# Mutating an antibody Fv against a Borreliaceae cytosolic protein

## The starting design

The starting design is an antibody Fv that sits against a mostly helical surface of a cytosolic protein from Borreliaceae. The target sequence may represent a single domain.

Target: MRQEKTSKMPFNKVVDRRLKVFWVIQKLQHNYFKNKKKYSLKNVVMMVNSILEKKGFKTVTKRTIQSDIKNFEEIGLLKTNFNPLGKNNGSFTYYIINKTLEKIANKAISKTYFIQKKKT

Starting Fv: VH: EVKLEESGGGLVQPGGSMKLSCVASGFKVKVYAMNWVRQSPEKGLDWVAEINSLFLAGVTHYAESVKGRFTISRDDSKNSVYLQMNNLRPEDTGIYYCTPDDDALDYWGQGTLVTVSA VL: DVVMTQTPLSLPVSLGDQASISCRSSQSLLDSNGNTYLHWFLQKPGQSPKLLIYKVSNRFSGVPERFSGSGSGTDFTLKISRVEAEDLGVYFCSQDLELPITFGGGTKLEIK

A model of the two together, with the target as the first chain:
């Protein structure tokens, strides 16, 4: 994900975090789809906080990221699937992303982190 | 069927206040960035304010000409968007439209007329 | 702010003529994903603006095929292949790549 220094919009900490949370989910879901690599909320939290830390921001709690995900679910952008792995084997989570609404997130990510890259 | 209905406009003296309402049907206002755009003969179409989707935490943005005087808000349970306008000036006169931004400002209401005159 | 400049300001036509309206932006409207955020609206007399074309060339739902949009970068064109009476009104271009959202000054399509 490109840095906010190329953004044309005012920086907002909550918006920036939510964009990172969704982008991380997109990456993890893609890897699950393509390579069958299971993931959990712990992985989402770890990856988001790793990105935040590398960019000089304070890390956030699991509860904060869960709140972000709940807001995504409320608008129908994604749905959480909890999958038990059998007796005594724990479980895993994956997210089903609404492809019709994903454009809202993709547009926001593009506008926030990208500058115009094509020059004529 | 997507519909937007603006209301609350009228005549107000300079320095006065007014609150506009926009009731939407056929879509949920929390899903899209919602905007107020105004139209006058002098300035044409003039973007006023945005309240973003819940995905973007409902963050608000304002045109420089209204910043500090206007407040956009949303009531998701009523599927409505509001514009509180304070310290009104003659240049705020116009027809105010409520519109979602999907790929573009795809649906507009009929507008509500605001006249700021002594 | 991105300035949107439309020409002509007034476009008198006869019914059945082809019409062409130009819009120029003060900076590129292309984003990093290849989307160009240039849109066209029609405001008929006594009505609110209605979306006609979005992202340069995509007709909005219910828009007749005689409307087409083209262009890239900073220069854009709306064409009407055969003007009909219901096409009369004021056409606006706009951008929403950046805030503030900005609009052209309008082009009035009217009968000669």
């Amino acid at each position: 994900m490109r840095q906010e220094k190329t953004s044309k919009m005012p920086f907002n900490k909550v918006v920036d975090r939510r964009l990172k949370v969704f982008w991380v989910i997109q990456k993890l879901q893609h890897n699950y789809f393509k390579n069958k690599k299971k993931y959990s909320l712990k992985n989402v939290v770890m990856m988001v906080n790793s990105i935040l830390e590398k960019k000089g921001f304070k890390t956030v709690t699991k509860r904060t990221i869960q709140s972000d995900i709940k807001n995504f679910e409320e608008i129908g952008l994604l749905k959480t699937n909890f999958n038990p792995l059998g007796k005594n084997n724990g479980s895993f989570t994956y997210y089903i992303i609404n492809k019709t609404l994903e454009k809202i997130a993709n547009k926001a990510i593009s506008k926030t982190y990208f500058i115009q890259k094509k020059k004529t | 069927e997507v519909k937007l209905e603006e209301s609350g406009g009228g005549l107000v003296q300079p320095g006065g206040s007014m609150k506009l309402s926009c009731v939407a049907s056929g879509f949920k206002v929390k899903v899209y960035a919602m905007n107020w755009v105004r139209q006058s003969p002098e300035k044409g179409l003039d973007w006023v304010a945005e309240i973003n989707s819940l995905f973007l935490a409902g963050v608000t943005h304002y045109a420089e000409s209204v910043k500090g005087r206007f407040t956009i808000s949303r009531d998701d349970s009523k599927n409505s968007v509001y514009l509180q306008m304070n310290n009104l000036r003659p240049e705020d006169t116009g027809i105010y439209y409520c519109t979602p931004d999907d790929d573009a400002l795809d649906y507009w209401g009929q507008g509500t007329l605001v006249t700021v005159s002594a | 702010d991105v300035v949107m400049t439309q020409t002509p300001l007034s476009l008198p036509v006869s019914l059945g003529d082809q019409a062409s309206i130009s819009c120029r932006s003060s900076q590129s409207l292309l984003d990093s994903n290849g989307n160009t955020y240039l849109h066209w609206f029609l405001q008929k007399p006594g009505q609110s603006p209605k979306l006609l074309i979005y992202k340069v060339s995509n007709r909005f739902s219910g828009v007749p095929e005689r409307f087409s949009g083209s262009g890239s970068g900073t220069d854009f064109t709306l064409k009407i292949s055969r003007v009909e009476a219901e096409d009369l009104g004021v056409y606006f271009c706009s951008q929403d790549l950046e805030l503030p959202i900005t609009f052209g000054g309008g082009t009035k399509l009217e009968i000669k």

All structures and binding outcomes here are predictions from modeled interfaces, not measurements. HC and LC mark the binder's heavy and light chains, each numbered sequentially.

CDR-H2 supplies a hydrophobic core, with HC Phe55 nestled among target Leu19, Phe22, Phe72, Leu77 and Ala105. Nearby, HC Lys30 pairs with target Glu74. CDR-H3 offers aspartates to target Lys103 and Lys107, while CDR-L1 reaches toward target Ser110 and Phe114. Each design is compared with its parent, the best design up to that point.

## HC K30S and LC Y37E

Owing to HC K30S and LC Y37E, the complex is predicted to weaken sharply. Serine cannot reproduce the salt bridge from HC Lys30 to target Glu74, and glutamate removes the LC Tyr37 ring lying against target Lys107. The variant has no reliable pose, and either mutation could be responsible.

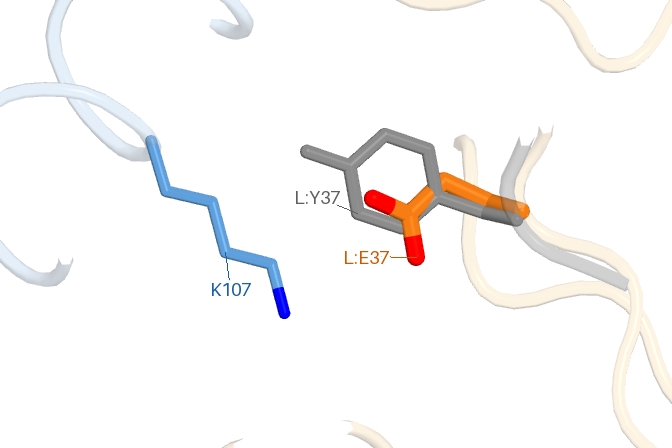
LC Y37E near target Lys107, with the variant laid onto the parent's pose, the old side chain gray, the new one orange and target residues blue. In every panel, a dashed line is a polar contact in that particular model; some don't hold up in repeat predictions, and the text doesn't count them.

## HC S53I

For HC S53I, the computed binding verdict is strongly unfavorable. HC Ser53 only grazes target Ile104, and the variant cannot be placed with confidence. A branched side chain may crowd this spot or distort CDR-H2, so a light contact need not mean spare room.

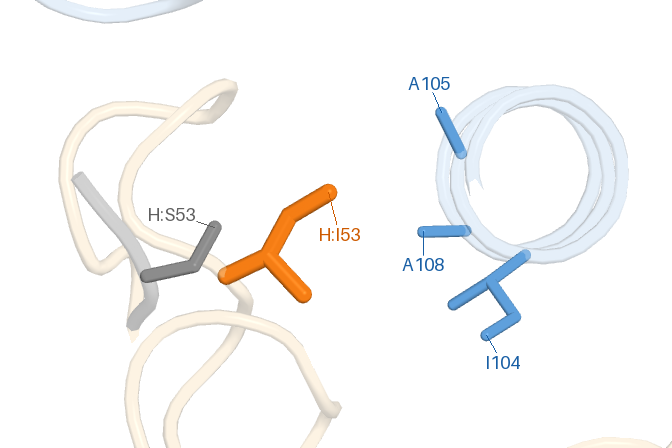
HC S53I beside target Ile104, Ala105 and Ala108.

## HC F55P and LC S32M

HC F55P and LC S32M together yield a much looser predicted binder, with no dependable pose. Proline removes the aromatic ring from the hydrophobic pocket and constrains the backbone. That is a plausible cause, but methionine also replaces LC Ser32 beside target Phe114.

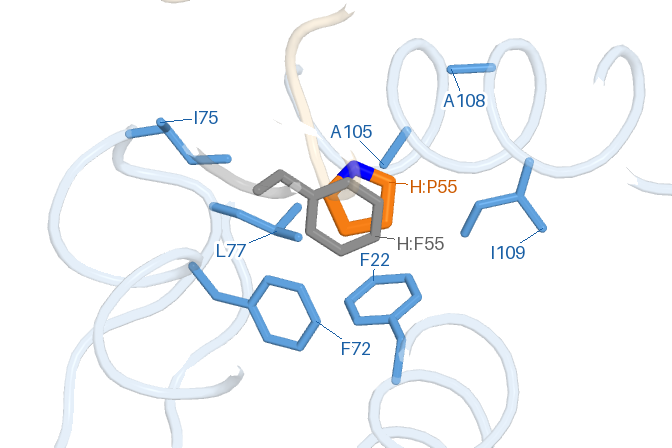
HC F55P among target Phe22, Phe72, Leu77 and Ala105.

## HC D102Y

Once HC D102Y is made, the modeled interaction is strengthened. The aspartate's salt bridge to target Lys103 gives way to a tyrosine that lies against target Thr100 and Ile104 and hydrogen-bonds to the Thr100 backbone. HC Tyr32 also gains contact with target Leu101. Covering nonpolar surface seems worth more here than the charge pair. This design becomes the parent.

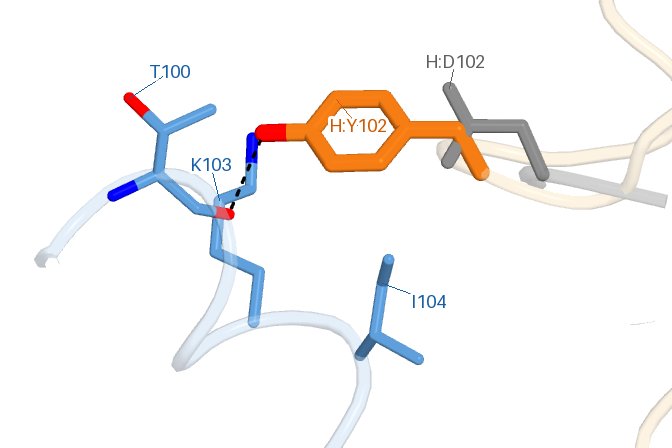
HC D102Y with target Thr100, Lys103 and Ile104.

## HC L54I

HC L54I reduces predicted binding relative to the parent. Isoleucine keeps the backbone hydrogen bond to target Arg18 and the contacts with Glu74 and Ile75, but misses Asn71. LC Leu99 also loses target Met9. The two side chains are isomers, so branching closer to the backbone probably spoils the fit.

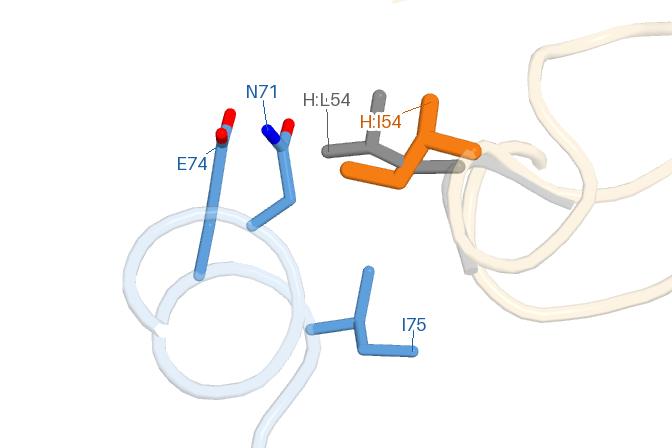
HC L54I beside target Asn71, Glu74 and Ile75.

## HC F55L and LC Y37F

With HC F55L and LC Y37F, the modeled complex weakens greatly. HC Leu55 still touches target Phe72 and Ala105 but no longer reaches Leu19, Phe22 or Leu77. LC Phe37 keeps target Lys107 and adds Lys111. An underfilled pocket is the likelier explanation, though the missing tyrosine hydroxyl may also matter.

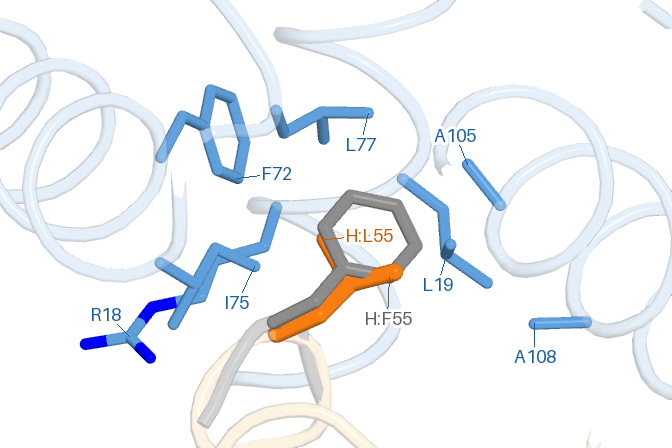
HC F55L among target Leu19, Phe72, Leu77 and Ala105.

## HC F55L and LC D96W

For HC F55L paired with LC D96W, the predicted verdict is heavily unfavorable, and the pose is uncertain. Besides the smaller pocket residue, a bulky neutral ring replaces LC Asp96, which forms salt bridges with target Lys107 and Lys111 in the parent. Both changes could contribute.

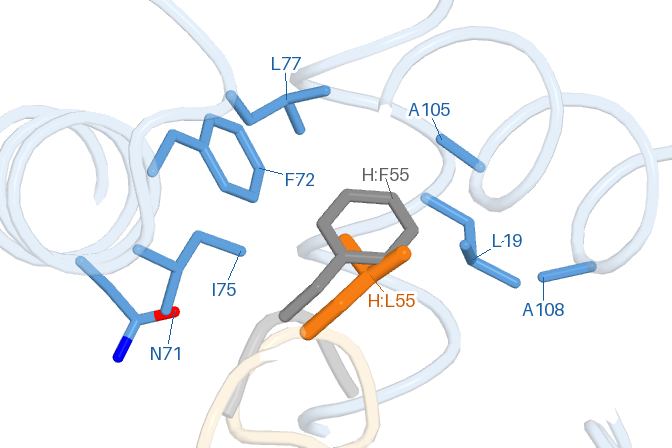
HC F55L with target Leu19, Asn71, Phe72 and Leu77.

## HC F55W and LC Y37K

HC F55W and LC Y37K, applied to the parent, are expected to yield a far looser binder. No trustworthy pose emerges. Tryptophan may be too large for the pocket, while LC Lys37 would bring positive charge close to target Lys107.

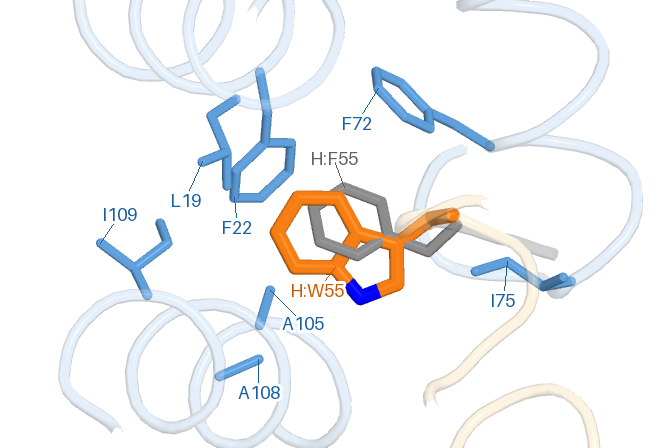
HC F55W among target Leu19, Phe22, Phe72 and Ala105.

## HC D103Q and LC L30V

Once HC D103Q and LC L30V are made, the predicted interaction is strengthened. HC Gln103 gives up the salt bridge to target Lys103 and just brushes Lys107, while LC position 30 has no persistent target contact before or after. HC Lys30 picks up target Ile75, and HC Tyr102 loses some contact with target Thr100. These changes do not clearly explain the gain. Both mutations are carried forward.

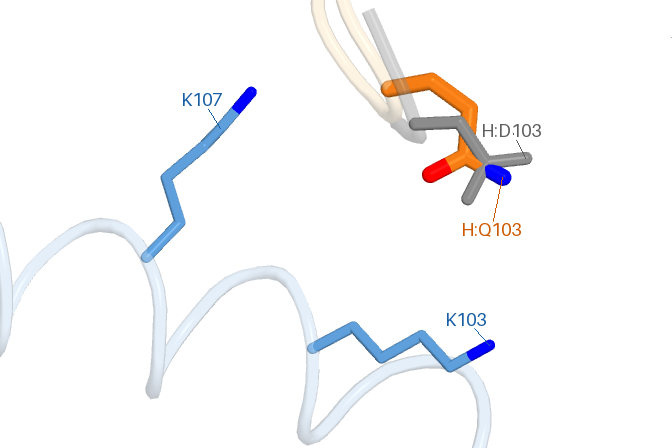
HC D103Q near target Lys103 and Lys107.

## LC D31H

LC D31H reduces computed binding substantially. The aspartate hydrogen-bonds to target Ser110, whereas histidine rests against target Lys111 and bonds to its backbone. The whole pose shifts. HC Phe55 and Tyr102 gain contacts, but the salt bridge from HC Lys30 to target Glu74 and the backbone bond from HC Leu54 to target Arg18 disappear. A new local contact apparently costs distant anchors.

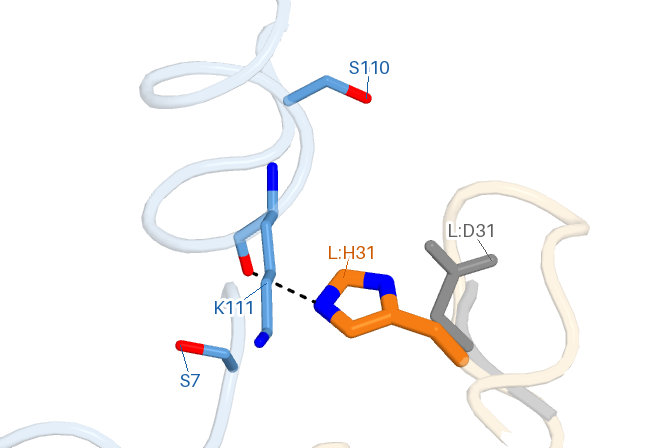
LC D31H near target Ser110 and Lys111, with the old binder laid onto the new pose.

## HC M34I and LC S32P

Owing to HC M34I and LC S32P, the modeled complex strengthens. HC position 34 stays clear of the target. LC Pro32 sacrifices the serine's hydrogen bond to the target Ser110 backbone, but fits against Lys111 and Phe114. LC Asp31 gains target Lys111, and LC Asn33 now bonds to the backbone of target Ser110 and Tyr113. Proline may hold the loop in a suitable shape. Both mutations pass into the new parent.

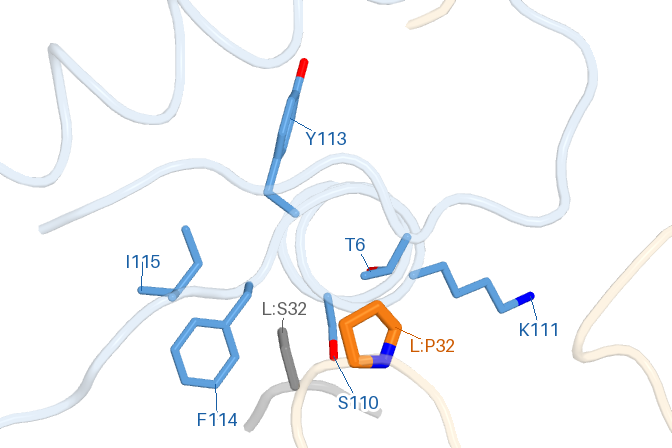
LC S32P beside target Ser110, Lys111, Tyr113 and Phe114.

## LC P32S

For the reversion LC P32S, the predicted verdict is unfavorable. Serine hydrogen-bonds to the target Phe114 backbone, and LC Asp96 gains a salt bridge to target Lys107. However, LC positions 31 and 32 lose target Lys111, and LC Asn33 loses its bond to the target Ser110 backbone. Because HC Ile34 stays in place, this comparison shows that proline itself helps in the model.

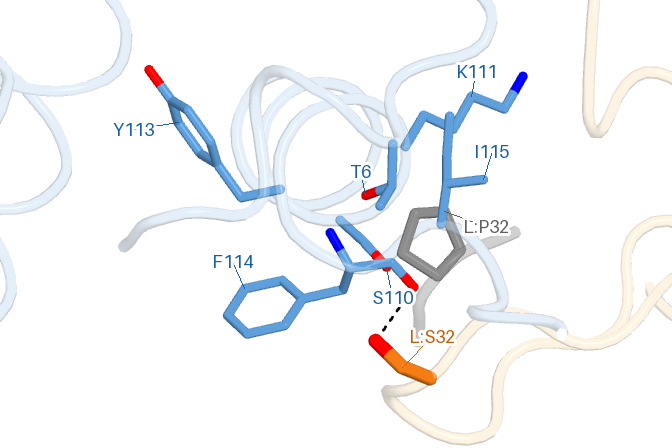
LC P32S beside target Ser110, Lys111 and Phe114.

## HC A57R and LC D96S

HC A57R and LC D96S yield a much looser predicted binder whose position is unresolved. HC Ala57 lightly touches target Val14 and Arg18, so arginine could add crowding and charge repulsion. LC Ser96 removes an acid near target Lys107 and Lys111. The two effects cannot be separated.

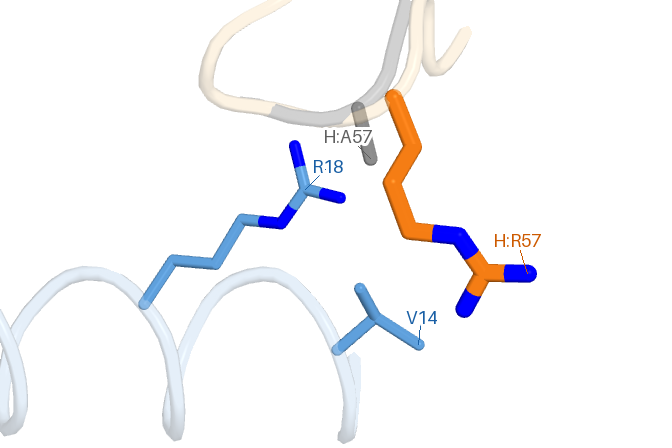
HC A57R near target Val14 and Arg18, with the variant laid onto the parent's pose.

## HC D101N and HC Y102K

Once HC D101N and HC Y102K are made, the modeled interaction is undermined. HC Asn101 keeps a hydrogen bond to target Lys107 in place of the salt bridge. HC Lys102 only skims target Ile104 and Lys107, abandoning the tyrosine's contacts with Thr100 and Lys103. The loop also becomes more positive opposite a lysine-rich helix, which probably outweighs the contacts gained elsewhere.

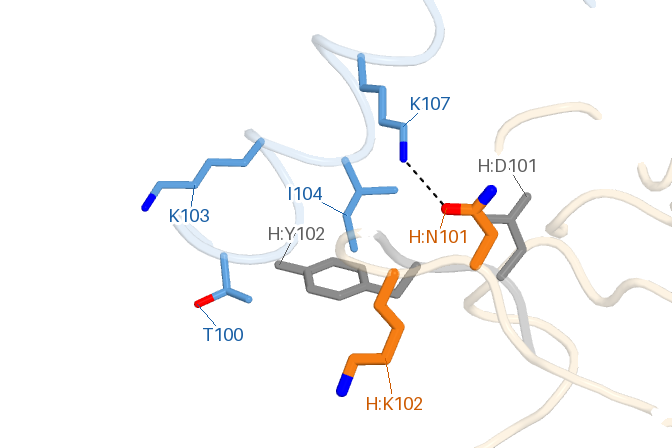
HC D101N and Y102K facing target Thr100, Lys103, Ile104 and Lys107.

## LC N33E

LC N33E reduces predicted binding severely. Asparagine hydrogen-bonds to the backbone of target Ser110, Tyr113 and Ile115, while glutamate makes only a glancing contact with Ser110. LC Asp31 and Pro32 also lose target Lys111. Glutamate is longer and lacks the amide's hydrogen-bond donor, which likely unravels this network.

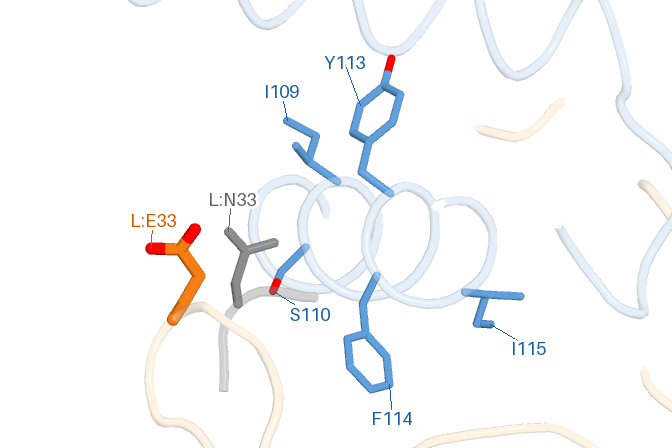
LC N33E beside target Ser110, Tyr113 and Ile115.

## What this target wants from a binder

The best design carries HC M34I, D102Y and D103Q with LC L30V and S32P. Its interface is modeled with confidence, and it is predicted to bind far better than the start.

Final Fv: VH: EVKLEESGGGLVQPGGSMKLSCVASGFKVKVYAINWVRQSPEKGLDWVAEINSLFLAGVTHYAESVKGRFTISRDDSKNSVYLQMNNLRPEDTGIYYCTPDYQALDYWGQGTLVTVSA VL: DVVMTQTPLSLPVSLGDQASISCRSSQSLVDPNGNTYLHWFLQKPGQSPKLLIYKVSNRFSGVPERFSGSGSGTDFTLKISRVEAEDLGVYFCSQDLELPITFGGGTKLEIK

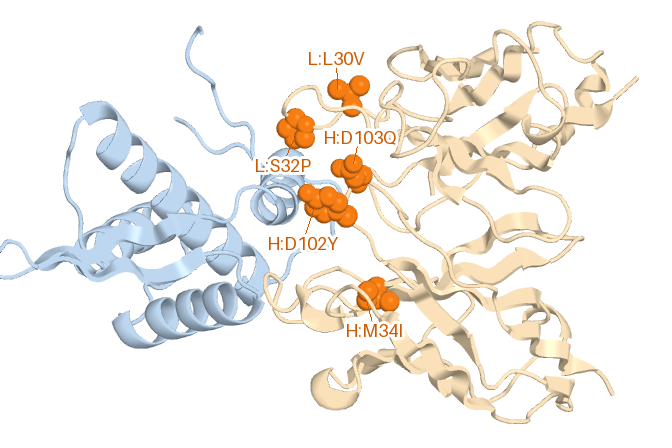
The final complex, with the target pale blue, the binder pale orange and side chains that differ from the start as orange spheres.

The predictions favor a closely fitted CDR-H2, with small serine at HC 53, leucine at HC 54 and phenylalanine at HC 55. Every replacement of that phenylalanine fares much worse, although each comes with another mutation. In CDR-H3, they favor tyrosine at HC 102 against target Thr100 and Ile104, and salt bridges to target Lys103 appear dispensable.

In CDR-L1, the preferred run is Asp31, Pro32 and Asn33: a small acid, a rigid ring and an amide that bonds to the target's backbone. Paired mutations give weaker support for keeping HC Lys30 opposite target Glu74, and HC Asp101, LC Tyr37 and LC Asp96 around target Lys107 and Lys111.

The predictions argue against extra bulk at HC 53 or LC 31, an acid at LC 33 and, more tentatively, added positive charge facing target Arg18 or Lys107.